Student: The target is an HTH domain-containing protein from Staphylococcus saprophyticus: MEKPERLLYIYTRLLNGKTISKEALSQKLQVNIRTIQRDISDINNFIYEDHEWHGLEGKVIYDTTIEKHRLKIARYKF

The starting antibody Fv is: VH: QVQLQQSGDDLVKPGASVKLSCKASGYDFTSDSMDWIKQRPGQGLEWIGRIRPSRGKIYYNEIFKGKATLTVDISSSTAYIQLSSLSSEDSAVYFCARLIPGDFGLDYWGQGTSVTVSS VL: DIQMTQSPASLSASVGETVTITCRTSGDILSYIAWYQQKQGKSPQLLVYNAQNLADGVPSRFSGSGSVTQYTLKISSLQPEDFGNYYCQHHYKRPSTFGGGTKVEIK

Structure prediction before any mutation:
Amino acid sequence: MEKPERLLYIYTRLLNGKTISKEALSQKLQVNIRTIQRDISDINNFIYEDHEWHGLEGKVIYDTTIEKHRLKIARYKF
Amino acid sequence: QVQLQQSGDDLVKPGASVKLSCKASGYDFTSDSMDWIKQRPGQGLEWIGRIRPSRGKIYYNEIFKGKATLTVDISSSTAYIQLSSLSSEDSAVYFCARLIPGDFGLDYWGQGTSVTVSS
Amino acid sequence: DIQMTQSPASLSASVGETVTITCRTSGDILSYIAWYQQKQGKSPQLLVYNAQNLADGVPSRFSGSGSVTQYTLKISSLQPEDFGNYYCQHHYKRPSTFGGGTKVEIK
């Protein structure tokens, strides 16, 4: 799966309230874990730098309780 | 190898202006934000502002508006801060630092430029 | 503005001890926090970002934790090279602000 499709897959899951396991995605998508880490960082940069365009104030965080990444939403315009 | 090389120390007169430079190498200068940080002698760190070269966006700490002006020259991969109407309170070390894209920390810092405003 | 209250302002510890530095914030910063070490006369160096991620090249005796409004930097088995000043910083809302700093001295 190429990077554009991969980013959309991950971000859509997070927006729908689902969680991300880097390890499970690495195996499913046949990319190394560092590639998934980079994808999460790219998503966070989009959320942080362009929130006036997409209306979302939040962050993809690592939740130690579930040992997975999830999107924490502080505010959503609209 | 990421490096941020800042211009040499300056001794300046009250009321003058000074322009400090920060030359970046070892990464894509246009894609990453750069922050400027002030540290007065024996004091903590103050965030001055952030410039994002790729989008021309500049964010200032309100207390530095009118004092500091951030610019970049993409062709030379150099960021600048201009300090105007200098007074003794502007005597400090000024740092440039790169913001990690997406993970948000200042991972590489310049060596600092000391500005001394003579009385 | 988000205020960063860093404690303690100074501490003394022996080599091999474990020390803890705390930052409390005036509002939820969604783990947009970083920790820096600054040795006398030098530039700050990144230790931890995103509250818990260790920066490249930083020894594993450093660790970060916390969430929402309380964040902690822990130094396990303090070494002689660990003395200096430590700062927290948030990147959540503008302006970004630093904590007041913690001076760590060798006893």

Tutor: All structures and binding outcomes here are computed predictions, not measurements.

Student: Each chain is numbered sequentially, with H: for heavy, L: for light and no prefix for the target. Is the first trial, combining H:R52T, H:K57H, H:G102S and L:Y92A, harmful or helpful?

Tutor: Harmful, the prediction says. In CDR-H2, H:Arg52 and H:Lys57 form salt bridges with the target's Glu49 and Glu52, and their shorter replacements make no lasting contact. L:Ala92 trades the tyrosine's hydrogen bond to Glu57 for a backbone bond with Lys59. H:Ser102 rests against Gln37 and Ile40, away from the residues the glycine grazes. The whole antibody sits differently, so no single swap can be blamed.

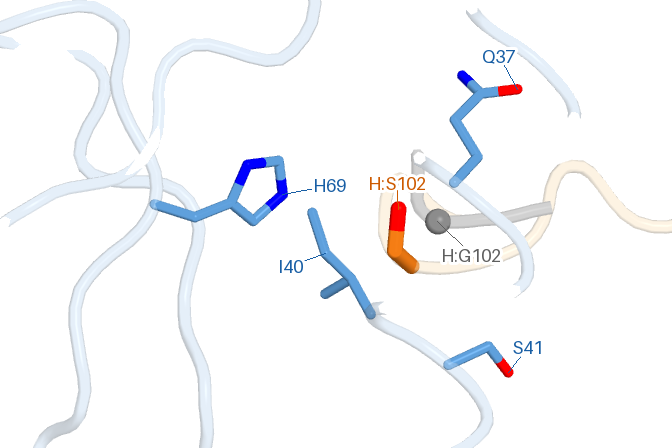
H:G102S near target Gln37, Ile40, Ser41 and His69, with the old binder laid onto the new pose, the old side chain gray, the new one orange and target residues blue. Dashes in these pictures mark polar contacts in a single prediction; the discussion ignores those that don't recur across predictions.

Student: What is the net effect of giving the parent, still the starting design, H:D103K?

Tutor: A large net loss in predicted binding. H:Asp103 in CDR-H3 hydrogen-bonds to Ser41, and with lysine the antibody has no reliable placement. A carboxylate accepts a hydrogen bond from a hydroxyl well, a role the longer, positive lysine probably cannot fill.

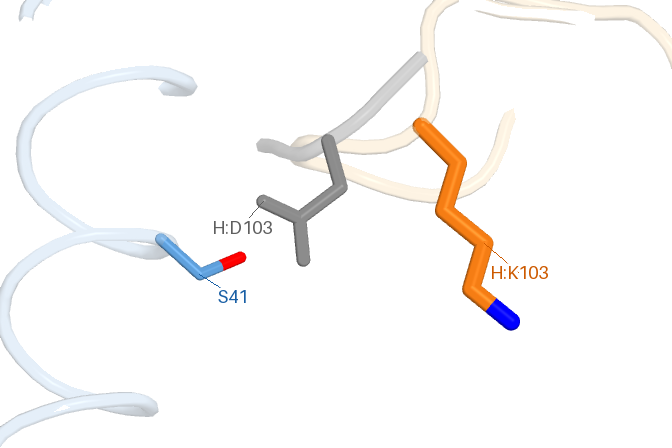
H:D103K beside target Ser41.

Student: Is the combination of H:F104M, L:L30Q, L:N50E and L:H91V neutral for binding?

Tutor: No, it is predicted to be very detrimental. In the parent, H:Phe104 lies against Asn44 and Tyr48, while L:Leu30 nestles among Gly58, Lys59, Lys72 and Ala74. L:Asn50 hydrogen-bonds to Lys59, and L:His91 has a backbone bond with Tyr48. The variant cannot be placed with confidence, perhaps because so much packing and bonding is disturbed at once.

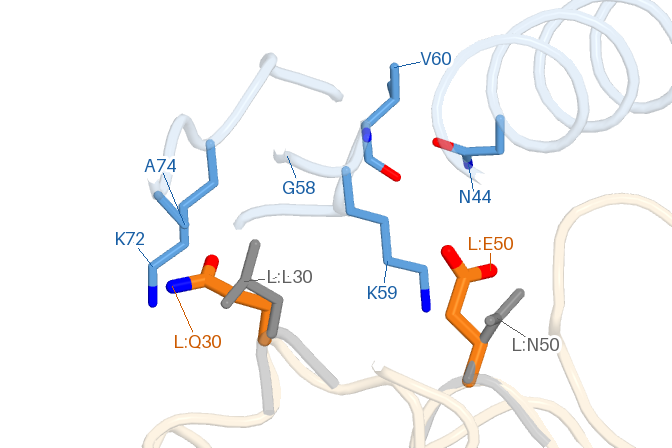
L:L30Q and L:N50E, laid onto the parent's pose, near target Gly58, Lys59, Lys72 and Ala74.

Student: How would binding shift if the binder took on H:P101I?

Tutor: It is expected to stay about level, so the parent stands. H:Pro101 in CDR-H3 only brushes Ser41 and Asn45. Isoleucine packs against Asn45 and Glu49, and L:Gln52 now meets Tyr62, but the added contact brings no clear benefit.

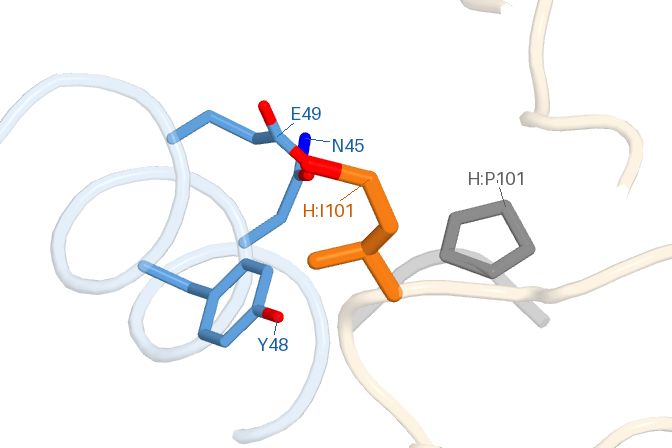
H:P101I with target Asn45, Tyr48 and Glu49.

Student: Say whether H:I58T raises binding.

Tutor: It doesn't; it lowers predicted binding. H:Ile58 in CDR-H2 has no consistent contact with the target, yet threonine leaves the binding arrangement uncertain. The contacts don't explain this, though isoleucine may help support its loop.

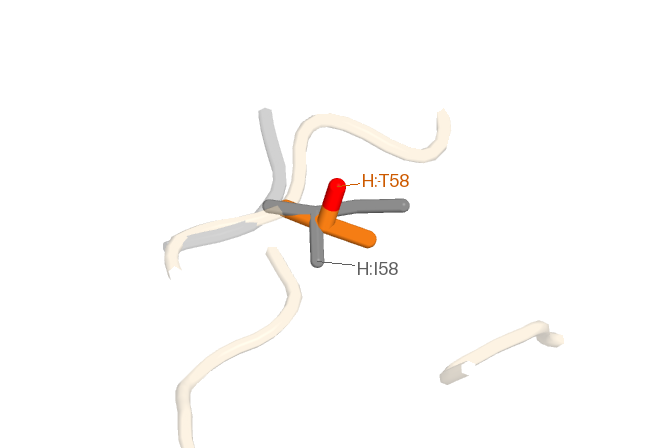
H:I58T laid onto the parent's pose, with no target residue near enough to draw.

Student: Is H:D103S harmful or helpful?

Tutor: Harmful, going by the prediction. The parent's aspartate bonds to Ser41, whereas the serine variant finds no convincing pose. Serine can form hydrogen bonds too, so the position may need aspartate's reach or negative charge.

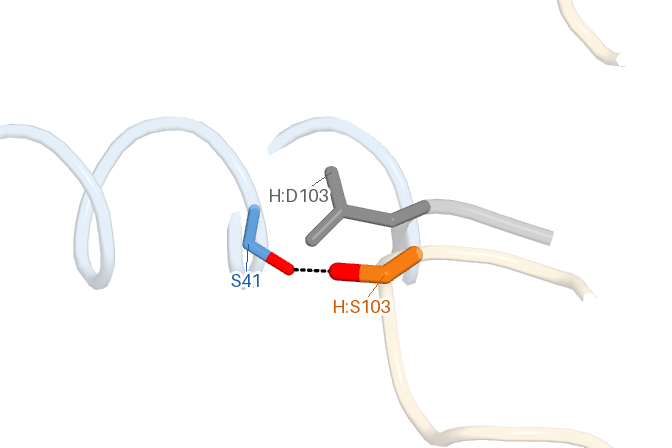
H:D103S beside target Ser41.

Student: What is the net effect of H:G102Q?

Tutor: A large loss in computed binding. H:Gly102 in CDR-H3 skims Ser41, Asn44 and Asn45 on a target helix, and with glutamine no dependable complex emerges. There may be too little room for a side chain, or the loop may need glycine's backbone freedom.

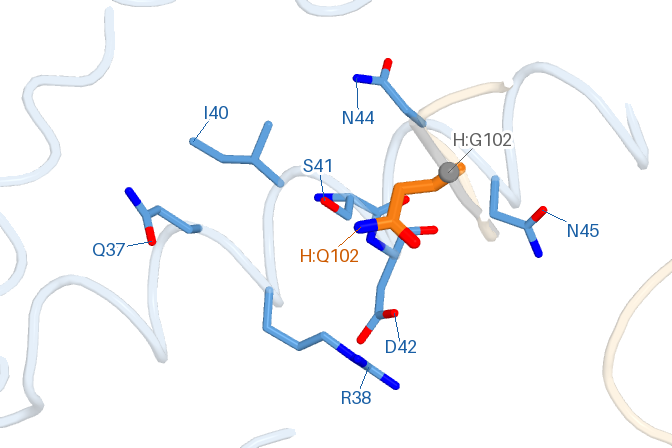
H:G102Q laid onto the parent's pose, among target residues including Ser41, Asn44 and Asn45.

Student: Is H:R52K a neutral swap?

Tutor: No, it is predicted to be beneficial, and this variant becomes the parent. H:Arg52 has a salt bridge with Glu49, while lysine shows no persistent contact in this model, so the contacts don't account for the gain. The swap does keep a positive charge in CDR-H2, which faces an acidic stretch of the target.

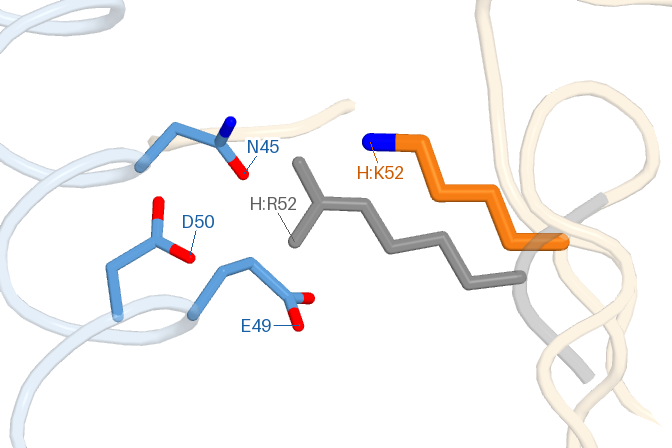
H:R52K with target Asn45, Glu49 and Asp50.

Student: How would binding shift with H:D103Q and L:R94L together?

Tutor: It is expected to weaken sharply. The swaps replace the aspartate bonded to Ser41 and a CDR-L3 arginine that lightly touches Tyr48 and Glu49, and the pose becomes unreliable. The earlier single swaps make H:Asp103 the suspect, but this trial doesn't separate the two.

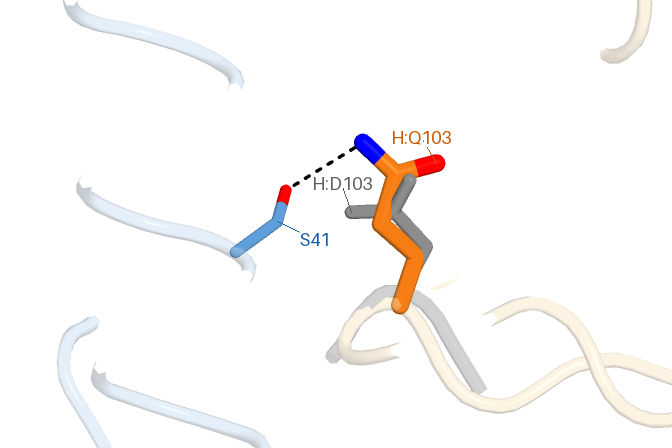
H:D103Q beside target Ser41.

Student: Say whether combining H:Y59E, H:D103E, L:Y32F and L:Y92Q raises binding.

Tutor: It doesn't; modelled binding falls. H:Glu103 keeps the bond to Ser41, consistent with an acid suiting that spot. H:Glu59 bonds to Tyr48, where the tyrosine only grazes Glu49, and H:Lys57 gains a salt bridge and a hydrogen bond with Glu49. However, L:Phe32 keeps only its Lys59 packing, losing Tyr48 and the bond to Gly58's backbone, and L:Gln92 lets go of Glu57. The L:His91 bond with Tyr48 and the packing of H:Pro101 on Asn45 also vanish. These losses may outweigh the gains.

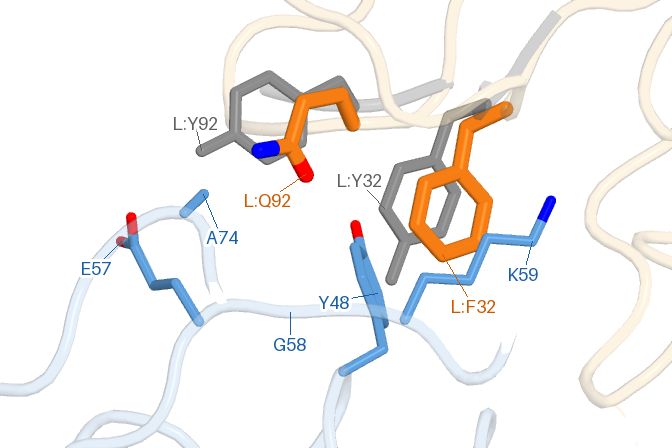
L:Y32F and L:Y92Q with target Tyr48, Glu57, Gly58, Lys59 and Ala74.

Student: Is L:Y32F paired with L:H91S harmful or helpful?

Tutor: Harmful, as modelled. Both parent residues engage Tyr48, and L:Tyr32 also bonds to Gly58. In the variant the antibody repositions, with L:Phe32 against Lys59 and Ile61 and L:Ser91 out of steady contact. Losing this hold on Tyr48 is a plausible cause.

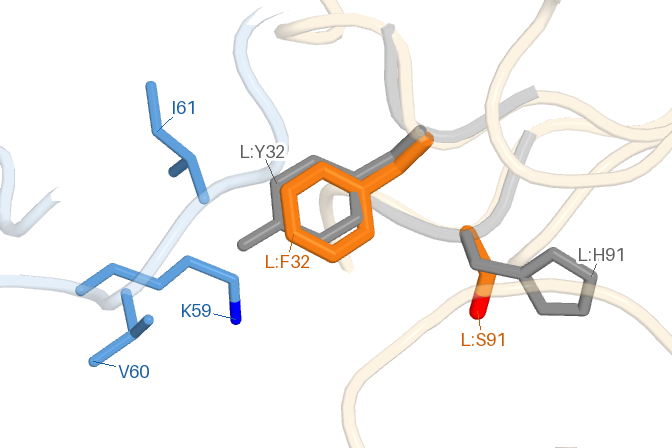
L:Y32F and L:H91S near target Lys59, Val60 and Ile61, with the old binder laid onto the new pose.

Student: What is the net effect of H:R55V, H:P101K, H:F104N and L:Q52Y?

Tutor: A net loss in predicted binding. H:Val55 drops arginine's salt bridge with Asp50, and H:Asn104 touches Tyr48 but lacks the phenyl ring's contact with Asn44. L:Tyr52 loses a faint contact with Tyr62. H:Lys101 packs on Asn45 as proline does, and H:Gly102 gains a backbone bond there, apparently too little to compensate.

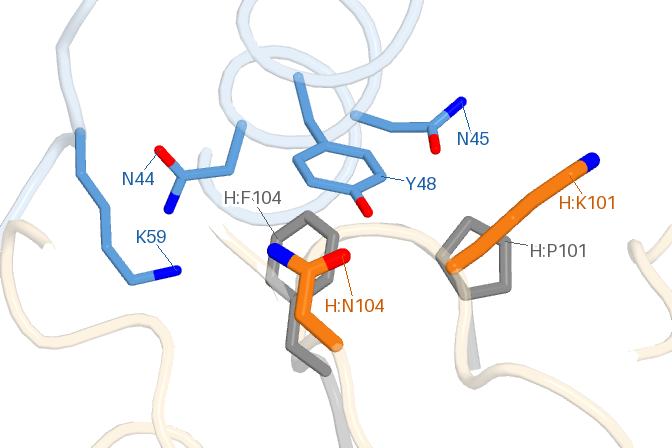
H:F104N and H:P101K with target Asn44, Asn45, Tyr48 and Lys59.

Student: Is L:K93R neutral as far as binding goes?

Tutor: Yes, roughly neutral in the prediction, so it is not kept. In CDR-L3, lysine hardly reaches Glu57, whereas arginine forms a salt bridge with it. Meanwhile H:Pro101 loses its packing on Asn45, which may offset the new bridge.

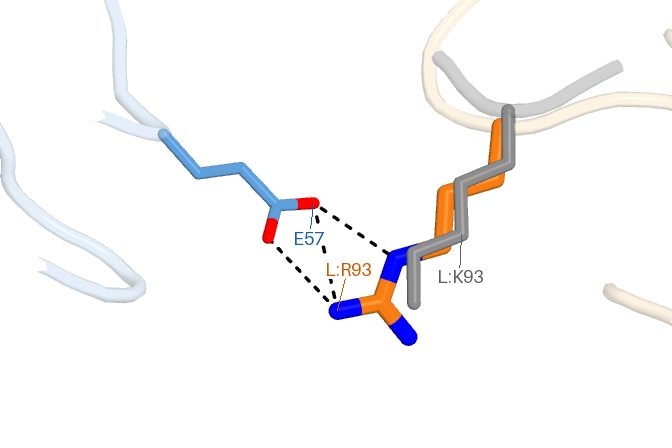
L:K93R beside target Glu57.

Student: How would binding shift if the parent took on H:S33D and L:S31D?

Tutor: It is expected to strengthen, and both swaps carry forward. In CDR-L1, L:Ser31's backbone bond with Lys59 gives way to L:Asp31 packing on Ile61. In CDR-H1, H:Ser33 has no regular partner, and H:Asp33 lands near Glu49, a normally unfavorable meeting of like charges. Elsewhere H:Arg50 loses its bond to Tyr48, but Arg38 gains a salt bridge with H:Asp103 and a backbone bond with H:Pro101, and H:Phe104 reaches Lys59. The benefit may be indirect, and neither swap can claim it alone.

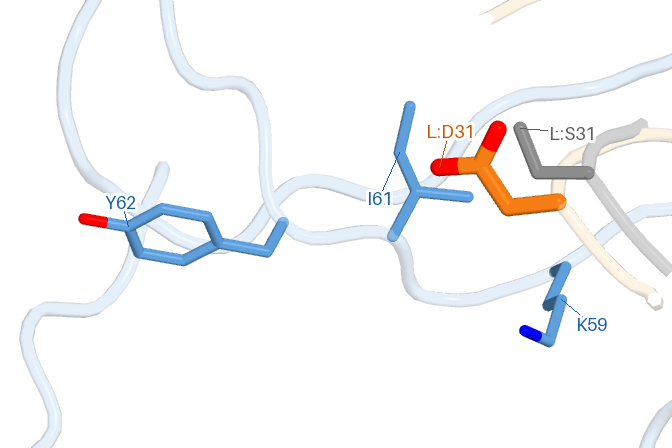
L:S31D with target Lys59, Ile61 and Tyr62.

Student: Say whether H:R55N, H:L99F, L:Y32F and L:K93R together raise binding.

Tutor: They do in the prediction, and all four are kept. H:Phe99 in CDR-H3 packs against Tyr48, which leucine does not, and H:Arg50 regains its bond there. L:Phe32 lacks the hydroxyl for bonding to Gly58 but stays on Tyr48 and Lys59. L:Arg93 bridges to Glu57, though close to the positive Arg75. Neither H:Arg55, in this parent, nor H:Asn55 holds the target. The Arg38 salt bridge and a backbone bond between L:Tyr92 and Tyr48 disappear. Extra aromatic packing around Tyr48 is a reasonable explanation, but no variant isolates it.

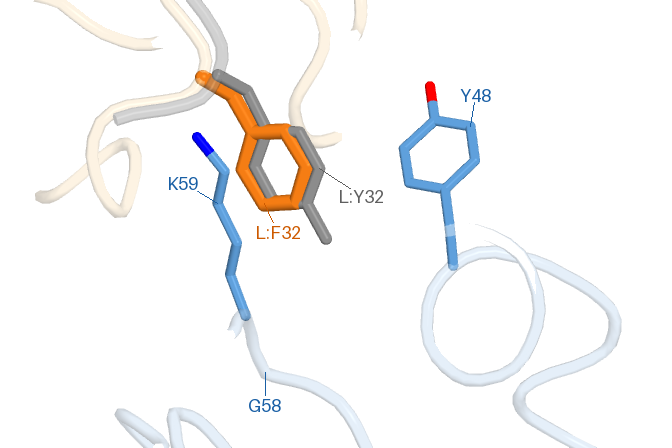
L:Y32F with target Tyr48, Gly58 and Lys59.

Student: Which design is best overall?

Tutor: That last variant, which is predicted to bind far better than the start. It carries H:S33D, H:R52K, H:R55N, H:L99F, L:S31D, L:Y32F and L:K93R: VH: QVQLQQSGDDLVKPGASVKLSCKASGYDFTSDDMDWIKQRPGQGLEWIGRIKPSNGKIYYNEIFKGKATLTVDISSSTAYIQLSSLSSEDSAVYFCARFIPGDFGLDYWGQGTSVTVSS VL: DIQMTQSPASLSASVGETVTITCRTSGDILDFIAWYQQKQGKSPQLLVYNAQNLADGVPSRFSGSGSVTQYTLKISSLQPEDFGNYYCQHHYRRPSTFGGGTKVEIK

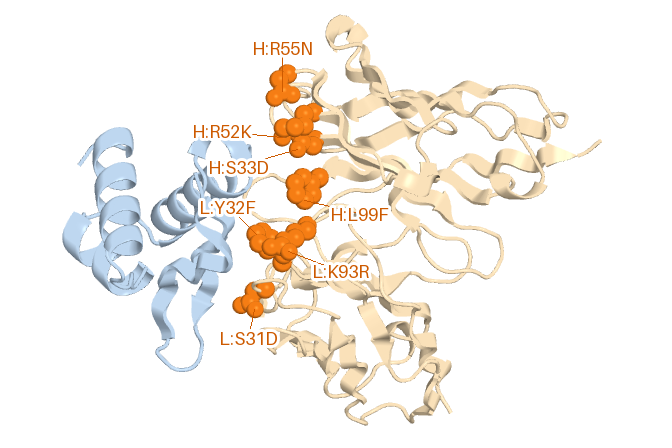
The whole final complex, with the target pale blue, the binder pale orange and side chains that differ from the start as orange spheres.

Student: What does this target want from a binder?

Tutor: The predictions favor surrounding Tyr48 with aromatic rings, here H:Phe99, H:Phe104 and L:Phe32, backed by hydrogen bonds involving H:Arg50 and L:His91. Along the same helix, single swaps give the clearest evidence: keep the tiny H:Gly102 and the acidic H:Asp103 opposite Ser41.

On the target's strands, the best design packs the hydrophobic L:Leu30 by Lys59 and Ala74, sets L:Asp31 against Ile61, and hydrogen-bonds L:Asn50 to Lys59 and L:Tyr92 to Glu57. Opposite charges complete it, with L:Asp28 at Lys72, L:Arg93 at Glu57 and H:Lys52, in the final model, bridging to Glu49.

The predictions disfavor adding bulk at H:Gly102, removing the acid at H:Asp103, putting threonine in place of H:Ile58, and combined swaps that strip packing from Tyr48 or salt bridges from CDR-H2.